# Recognizing a Thioredoxin Surface with an Antibody Fv

A surface that mixes hydrophobic side chains, exposed backbone and charged groups poses a chemical problem: a partner must cover the nonpolar parts while compensating the polar ones for the water they lose. Here the surface belongs to a thioredoxin from Micromonosporaceae, and the partner is an antibody Fv. All structures and outcomes are computed rather than measured, with changes in binding reflecting how a structure prediction model rates each variant's interface.

Target: MTLLAYFSAPWCAPCRKFGPLLTAEAQARGLSVQRFDVDRDARTSAQNGITSVPTVLVWRDGQVVDRFGQLPPAALRERLEAACGR

Starting Fv: VH: QVQLVQSGAEVKKPGSSVKVSCKASGGTLIINAISWVRQAPGQGLEWMGWIFPILRSDNYAQKFQGRVIITADESSNTAYMELNSLKSEDTAVYYCAKELSGDRGSPINEYGLGFDIWGQGTMVTVSS VL: DIVLTQTPLSLPVSLGDQASISCRSSQSLLYSDGNTYLHWYLQKPGQSPKLLIYKVSNRFSGVPDRFSGSGSGTDFTLKISRVEAEDLGVYFCSQELSRSSITFGAGTKLELK

Modelled complex:
Amino acid sequence: MTLLAYFSAPWCAPCRKFGPLLTAEAQARGLSVQRFDVDRDARTSAQNGITSVPTVLVWRDGQVVDRFGQLPPAALRERLEAACGR
Amino acid sequence: QVQLVQSGAEVKKPGSSVKVSCKASGGTLIINAISWVRQAPGQGLEWMGWIFPILRSDNYAQKFQGRVIITADESSNTAYMELNSLKSEDTAVYYCAKELSGDRGSPINEYGLGFDIWGQGTMVTVSS
Amino acid sequence: DIVLTQTPLSLPVSLGDQASISCRSSQSLLYSDGNTYLHWYLQKPGQSPKLLIYKVSNRFSGVPDRFSGSGSGTDFTLKISRVEAEDLGVYFCSQELSRSSITFGAGTKLELK
């Protein structure tokens, strides 16, 4: 089971472009994305060490297997392909 | 569709503890936020806390901080709520409930859309 | 905690009547993302609560279109255009502005005259 936990905020200008990109690339690969707001979900954000937005955690079988911030499209695709295949 | 089935009714003495189970079927518990909500006889609903197992995240209502422990067991697909130092005021039906997080035609799952699946409830009676 | 005040606490109706239930919040439930985190539930006699409306006006799957929600800021309304027997029970509003403090209104009992 792979889940992408996407931490964002309404005040996050980079999130406006990255969110839709992440969503489209994840959907293309059948990956689930759960979005969290660092202010509404402050405790969850703190418990997961979120210090900046955007941040994506890749969860597999109860473990964080990858963590990254905003990425260009090609780099994002590489990370998501690794999340599917590996 | 996910279904939540809770353990049976309990009668407890003041000062003791109760642990209610909530087993999920037809879906996977760990990818969902699971809340516990109680309802005293003839009263309204009171949120106690939640667990989001895959994120290893939990939160408790201030009123219950220090008395309630919410856990989940991934292998049995079961969440638990343990309430300690029981008082007569704790007599209530205890519900587990799943936060709506699923597919509504959106590729992104949103959290905070209300509780879409509820267990059948567990009556806990605290009396001498 | 955000207090939700429901009125009326009891609403006697005849089948076929329109029903209207109010929920007022002690503070705005509008968040900076443009969403308002106010939900409605029905608890039929002897049953668990069931989600009816989320985020003010969105009907949950399977909820008949005779149910509608409206409002903004601090004032919210649930309407039933024509009450049916299956609609009887207790209606609760709930808020999730912060996931650290979820609260419910005291409930409105919809019952036959």

Numbering runs sequentially along each chain, not by an antibody scheme. Antibody residues are labelled heavy or light, and all others belong to the target.

At the start, CDR-H2 covers Leu3, Phe36 and Trp59 on the target's strands and reaches the helix bearing Arg43. CDR-H3 pairs with the backbone of Val33 and Arg35, while the light chain surrounds Arg40. Each mutant is compared with the parent, the best design so far.

## Heavy S57D

Heavy S57D, in CDR-H2, ranks worse than the parent. Serine hydrogen-bonds to Thr44 and Gln47. Aspartate keeps Thr44 and adds a salt bridge to Arg43, but both it and heavy Asp58 lose side-chain bonds to Gln47. Placing carboxylates side by side may cost more than the bridge returns.

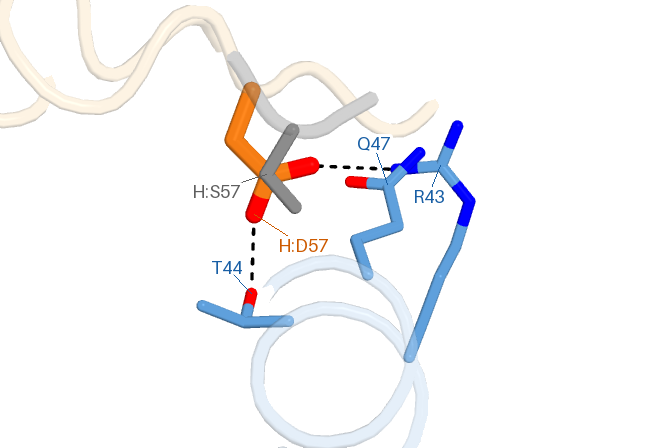
Heavy S57D, with the old side chain gray, the new one orange, and target Arg43, Thr44 and Gln47 blue. These views use one predicted model apiece and draw its polar contacts as dashes; a bond that most other predictions lack is treated as absent in the text.

## Heavy I108F

The CDR-H3 swap heavy I108F is predicted to be neutral. Isoleucine lies against Thr23, Val33 and Arg35, and phenylalanine extends this reach to Tyr6 and Gly19. The smaller residue apparently already covers what matters.

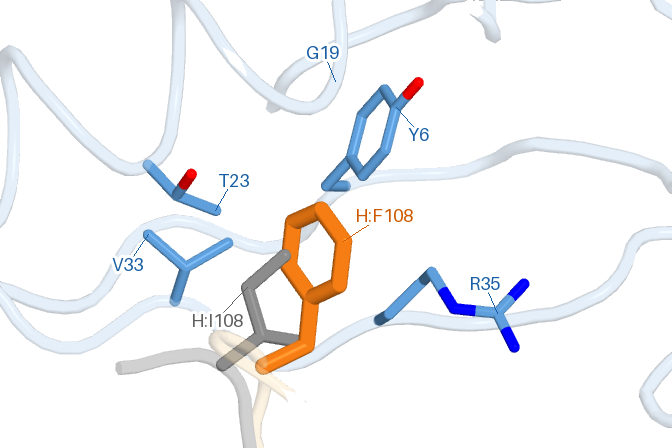
Heavy I108F with target Tyr6, Gly19, Thr23, Val33 and Arg35.

## Heavy I31L + N59P

Heavy I31L + N59P ranks level with the parent. In CDR-H1, leucine meets Leu3 instead of Met1, and in CDR-H2, proline retains asparagine's contact with Arg43. Elsewhere, hydrogen bonds to Gly62 and Gln47 disappear while one to Val33 forms, so gains and losses may cancel.

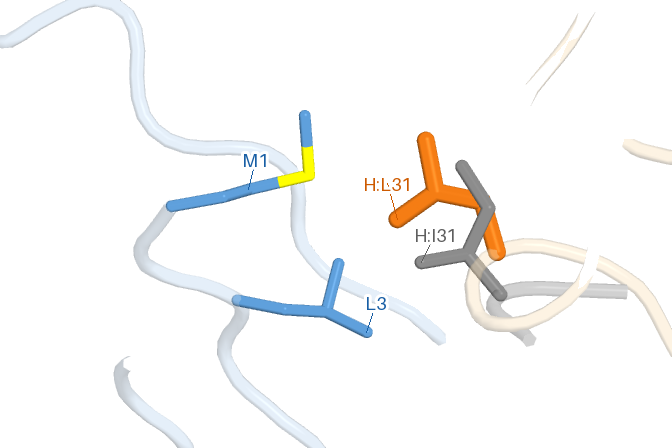
Heavy I31L with target Met1 and Leu3.

## Heavy R56L + N109Y

By the model, heavy R56L + N109Y is about as likely to bind as the parent. Leucine stays against Trp59 but lacks arginine's hydrogen bond to the Gly62 backbone. In CDR-H3, tyrosine gains contact with Ser32 and loses a bond to Gln34. Its main-chain pairing with Val33 and Arg35 persists, which may explain the tolerance.

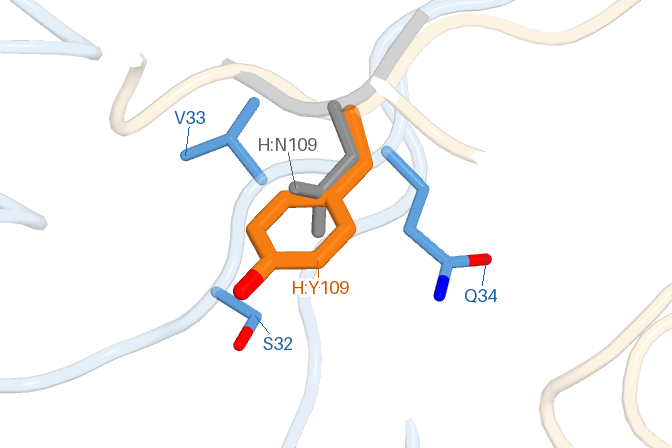
Heavy N109Y with target Ser32, Val33 and Gln34.

## Heavy R56K

Heavy R56K leaves the ranking essentially unchanged. Lysine keeps the Gly62 bond and gives up Trp59, the reverse of leucine, suggesting that neither contact is essential.

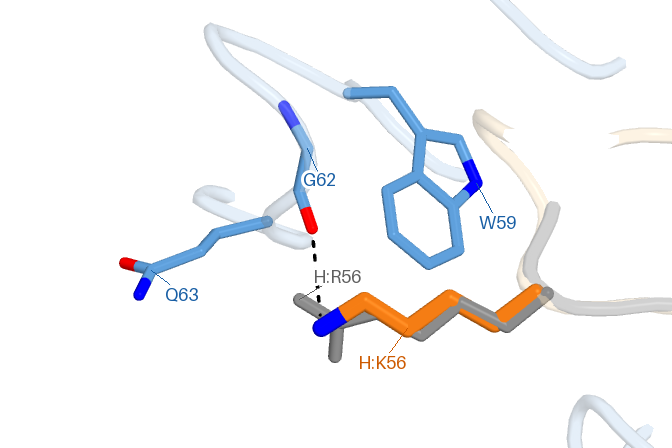
Heavy R56K with target Trp59, Gly62 and Gln63.

## Heavy I31Q

The prediction for heavy I31Q is neutral. Glutamine touches Met1 as isoleucine does, although heavy Arg56 leaves Trp59. This spot beside the target's N-terminus seems indifferent to polarity.

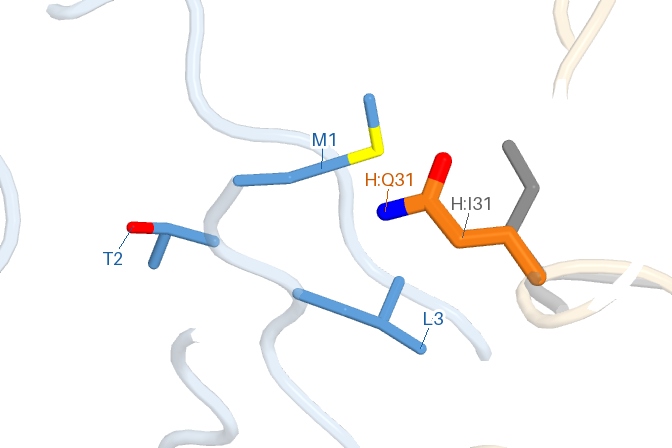
Heavy I31Q with target Met1, Thr2 and Leu3.

## Heavy D58T

Heavy D58T, in CDR-H2, ranks about the same as the parent. Threonine forfeits aspartate's salt bridge to Arg43 and side-chain bond to Gln47, yet its backbone still bonds to both. The bridge may be worth little, as is common for ion pairs near solvent.

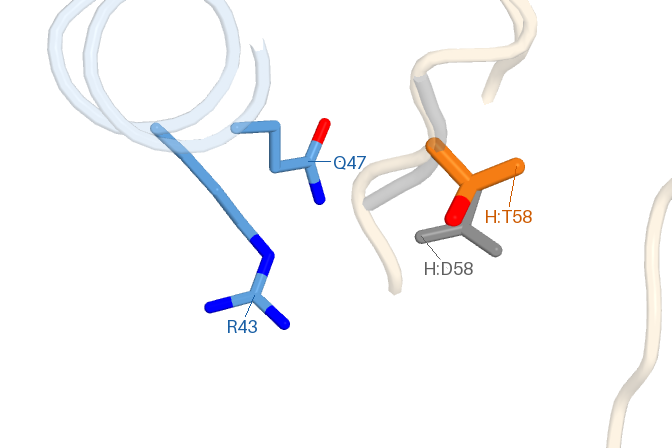
Heavy D58T with target Arg43 and Gln47.

## Light E96K

In CDR-L3, light E96K is predicted to be deleterious. Either residue bonds to Arg40 through its backbone, so that contact does not explain the decline. A positive charge near the arginine is a plausible cause. The heavy chain also loses a bond to Gln47 and a contact with Thr23, though it gains contacts with Met1 and Arg35.

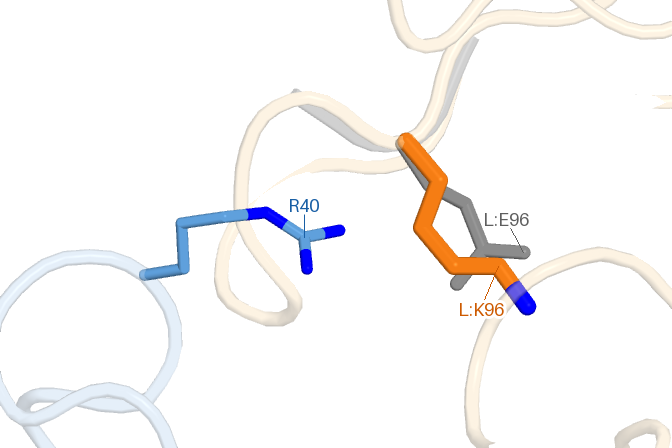
Light E96K with target Arg40.

## Heavy I54F

Heavy I54F ranks better and replaces the starting design as the parent. At this CDR-H2 position, isoleucine reaches only Leu3 and Trp59. Phenylalanine also meets Ala5, Gln34 and Phe36, and its backbone hydrogen-bonds to Trp59. Neighbouring heavy Leu55 and Arg56 withdraw from Trp59 as heavy Ile30 arrives. The broad ring probably covers this largely hydrophobic face of the sheet more completely.

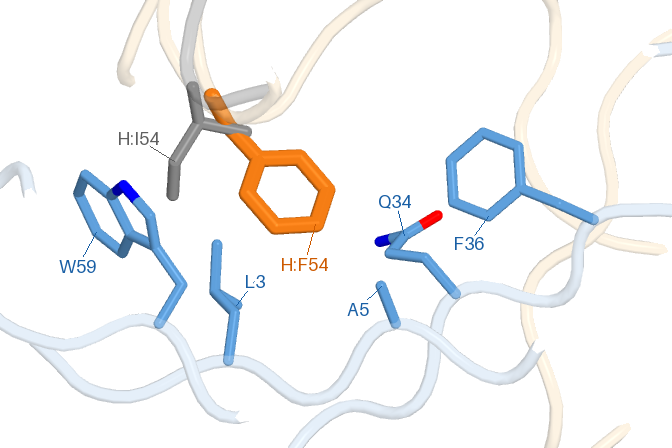
Heavy I54F with target Leu3, Ala5, Gln34, Phe36 and Trp59.

## Heavy N109I + light S100D

Heavy N109I + light S100D is predicted to be beneficial, and both swaps carry forward. Isoleucine preserves asparagine's backbone pairing and its contact with Gln34. In CDR-L3, where serine has no steady partner, aspartate rests against Arg43 and hydrogen-bonds to the backbone of Ala42 and Arg43. Heavy Trp50 also gains contact with Arg43.

A carboxylate suits the free amide groups at the start of a helix. That is an attractive explanation, but neither swap is tested alone, so the credit belongs to the pair.

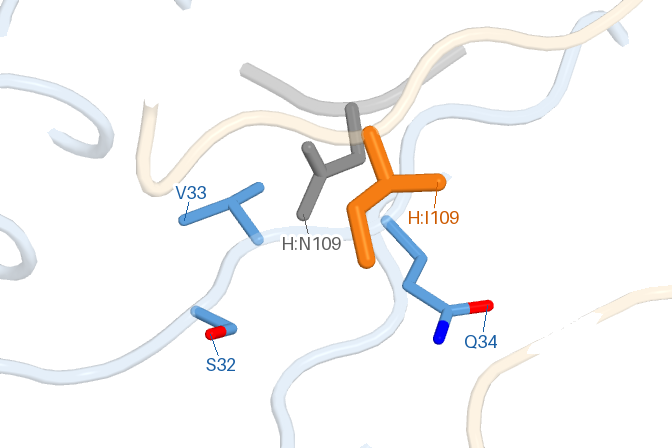
Heavy N109I with target Ser32, Val33 and Gln34.

## Light Y37I

With light Y37I in CDR-L1, the Fv is less likely to bind, by the model. Both side chains touch Arg40, but an aliphatic group cannot offer the cation–π attraction available to a ring. This difference may contribute, as may the loss of the bond from light Asp100 to Ala42.

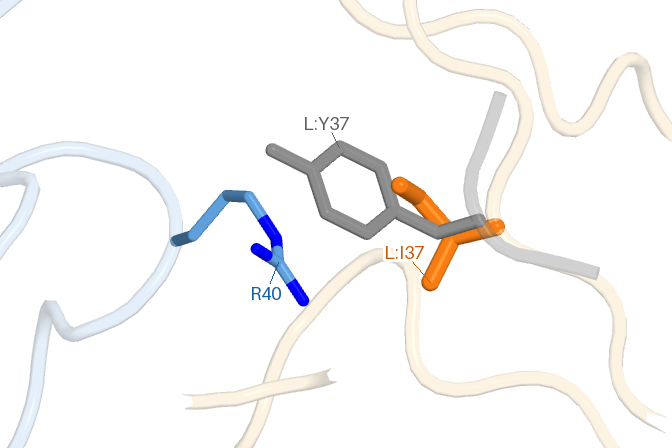
Light Y37I with target Arg40.

## Light R99P

Light R99P ranks far worse. The CDR-L3 arginine makes a main-chain hydrogen bond with Arg40 and a salt bridge with Asp41. Proline loses both and merely leans on Arg40, while light Asp100 again releases Ala42. Proline has no charge or amide hydrogen and restricts the backbone, so it probably upsets both the chemistry and the shape of this loop.

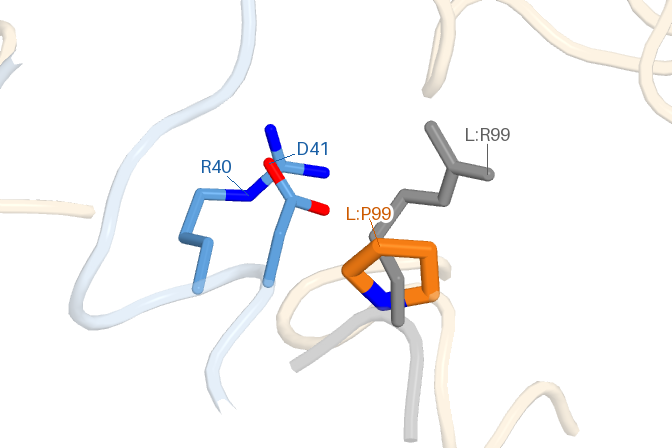
Light R99P with target Arg40 and Asp41.

## Heavy S57A

Heavy S57A is predicted to be neutral. Alanine stays against Thr44 but drops serine's hydrogen bonds to Thr44 and Gln47. The hydroxyl thus looks dispensable, and the earlier aspartate penalty more likely reflects the added carboxylate than the loss of serine's bond.

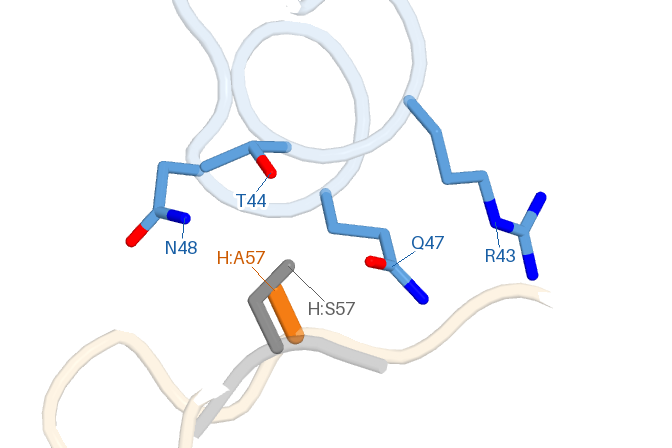
Heavy S57A with target Arg43, Thr44, Gln47 and Asn48.

## Heavy P107N

The ranking holds steady with heavy P107N in CDR-H3. Asparagine keeps proline's Gln27 contact and Val33 backbone bond, and adds bonds to the backbone of Thr23 and Leu31. These may only repay the cost of shedding water and loosening the loop.

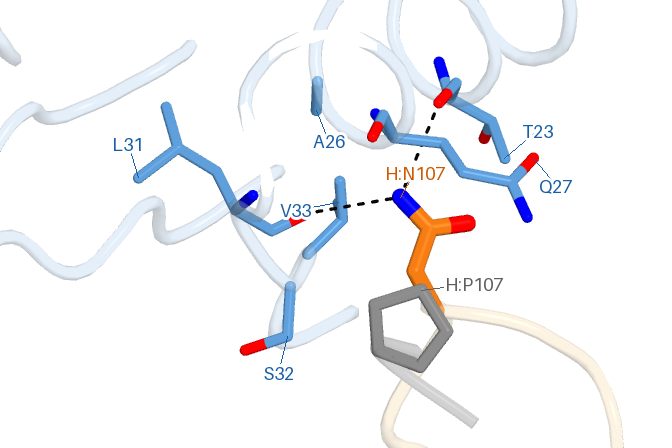
Heavy P107N with target Thr23, Ala26, Gln27, Leu31, Ser32 and Val33.

## Heavy L55Y

By the model, heavy L55Y is more likely to bind, and this mutant becomes the parent. Before the swap, the CDR-H2 leucine touches only Phe36. Tyrosine spans Ala5, Gln34, Phe36 and Trp59, and its backbone bonds to Asn48. Heavy Phe54 trades Gln34 for Met1, while heavy Phe52 picks up Gln34. The adjacent rings appear to share the sheet's surface effectively.

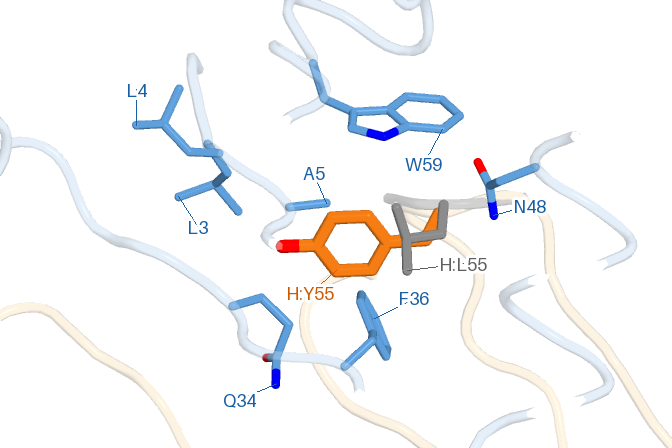
Heavy L55Y with target Leu3, Leu4, Ala5, Gln34, Phe36, Asn48 and Trp59.

## Heavy I108M

Heavy I108M ranks on a par with the parent and is not retained. Methionine keeps Val33 and Arg35 and exchanges Thr23 for Tyr6. As with phenylalanine, a different hydrophobic shape seems to serve equally well.

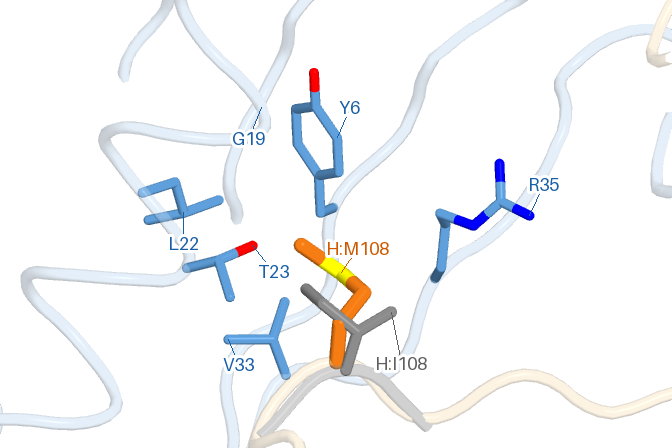
Heavy I108M with target Tyr6, Gly19, Leu22, Thr23, Val33 and Arg35.

## Heavy I54F + L55Y + N109I + light S100D

The best design carries heavy I54F + L55Y + N109I and light S100D. It ranks far better than the start, and its interface is predicted with confidence.

Final Fv: VH: QVQLVQSGAEVKKPGSSVKVSCKASGGTLIINAISWVRQAPGQGLEWMGWIFPFYRSDNYAQKFQGRVIITADESSNTAYMELNSLKSEDTAVYYCAKELSGDRGSPIIEYGLGFDIWGQGTMVTVSS VL: DIVLTQTPLSLPVSLGDQASISCRSSQSLLYSDGNTYLHWYLQKPGQSPKLLIYKVSNRFSGVPDRFSGSGSGTDFTLKISRVEAEDLGVYFCSQELSRDSITFGAGTKLELK

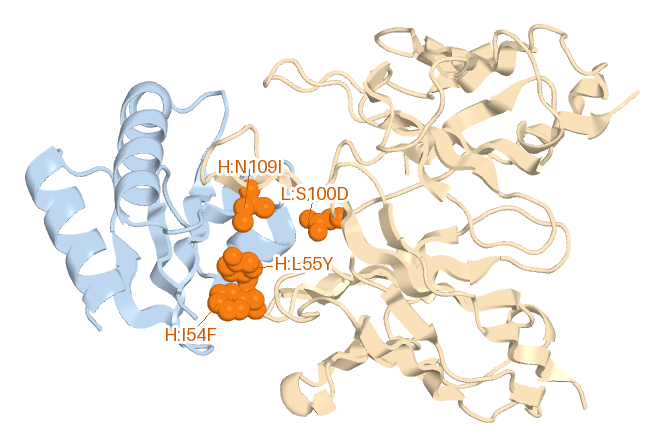
The final complex, with the target pale blue, the Fv pale orange and side chains that differ from the start as orange spheres.

## What the target asks of a binder

The predictions favor aromatic residues at heavy 54 and 55, over the patch formed by Leu3, Ala5, Phe36 and Trp59. Along the Val33–Arg35 strand, backbone pairing survives every side chain tried at heavy 109, and heavy 108 accepts several hydrophobic shapes. Around Arg40 and Asp41, the model prefers light Tyr37, Glu96 and Arg99. It also favors light Asp100 at the start of the helix, at least in company with heavy Ile109.

Heavy 31, 56, 58, 59 and 107 tolerate the swaps tried without predicted gain, even where hydrogen bonds are added. The changes to avoid are aspartate at heavy 57, charge reversal at light 96, loss of the ring at light 37 and, above all, proline at light 99.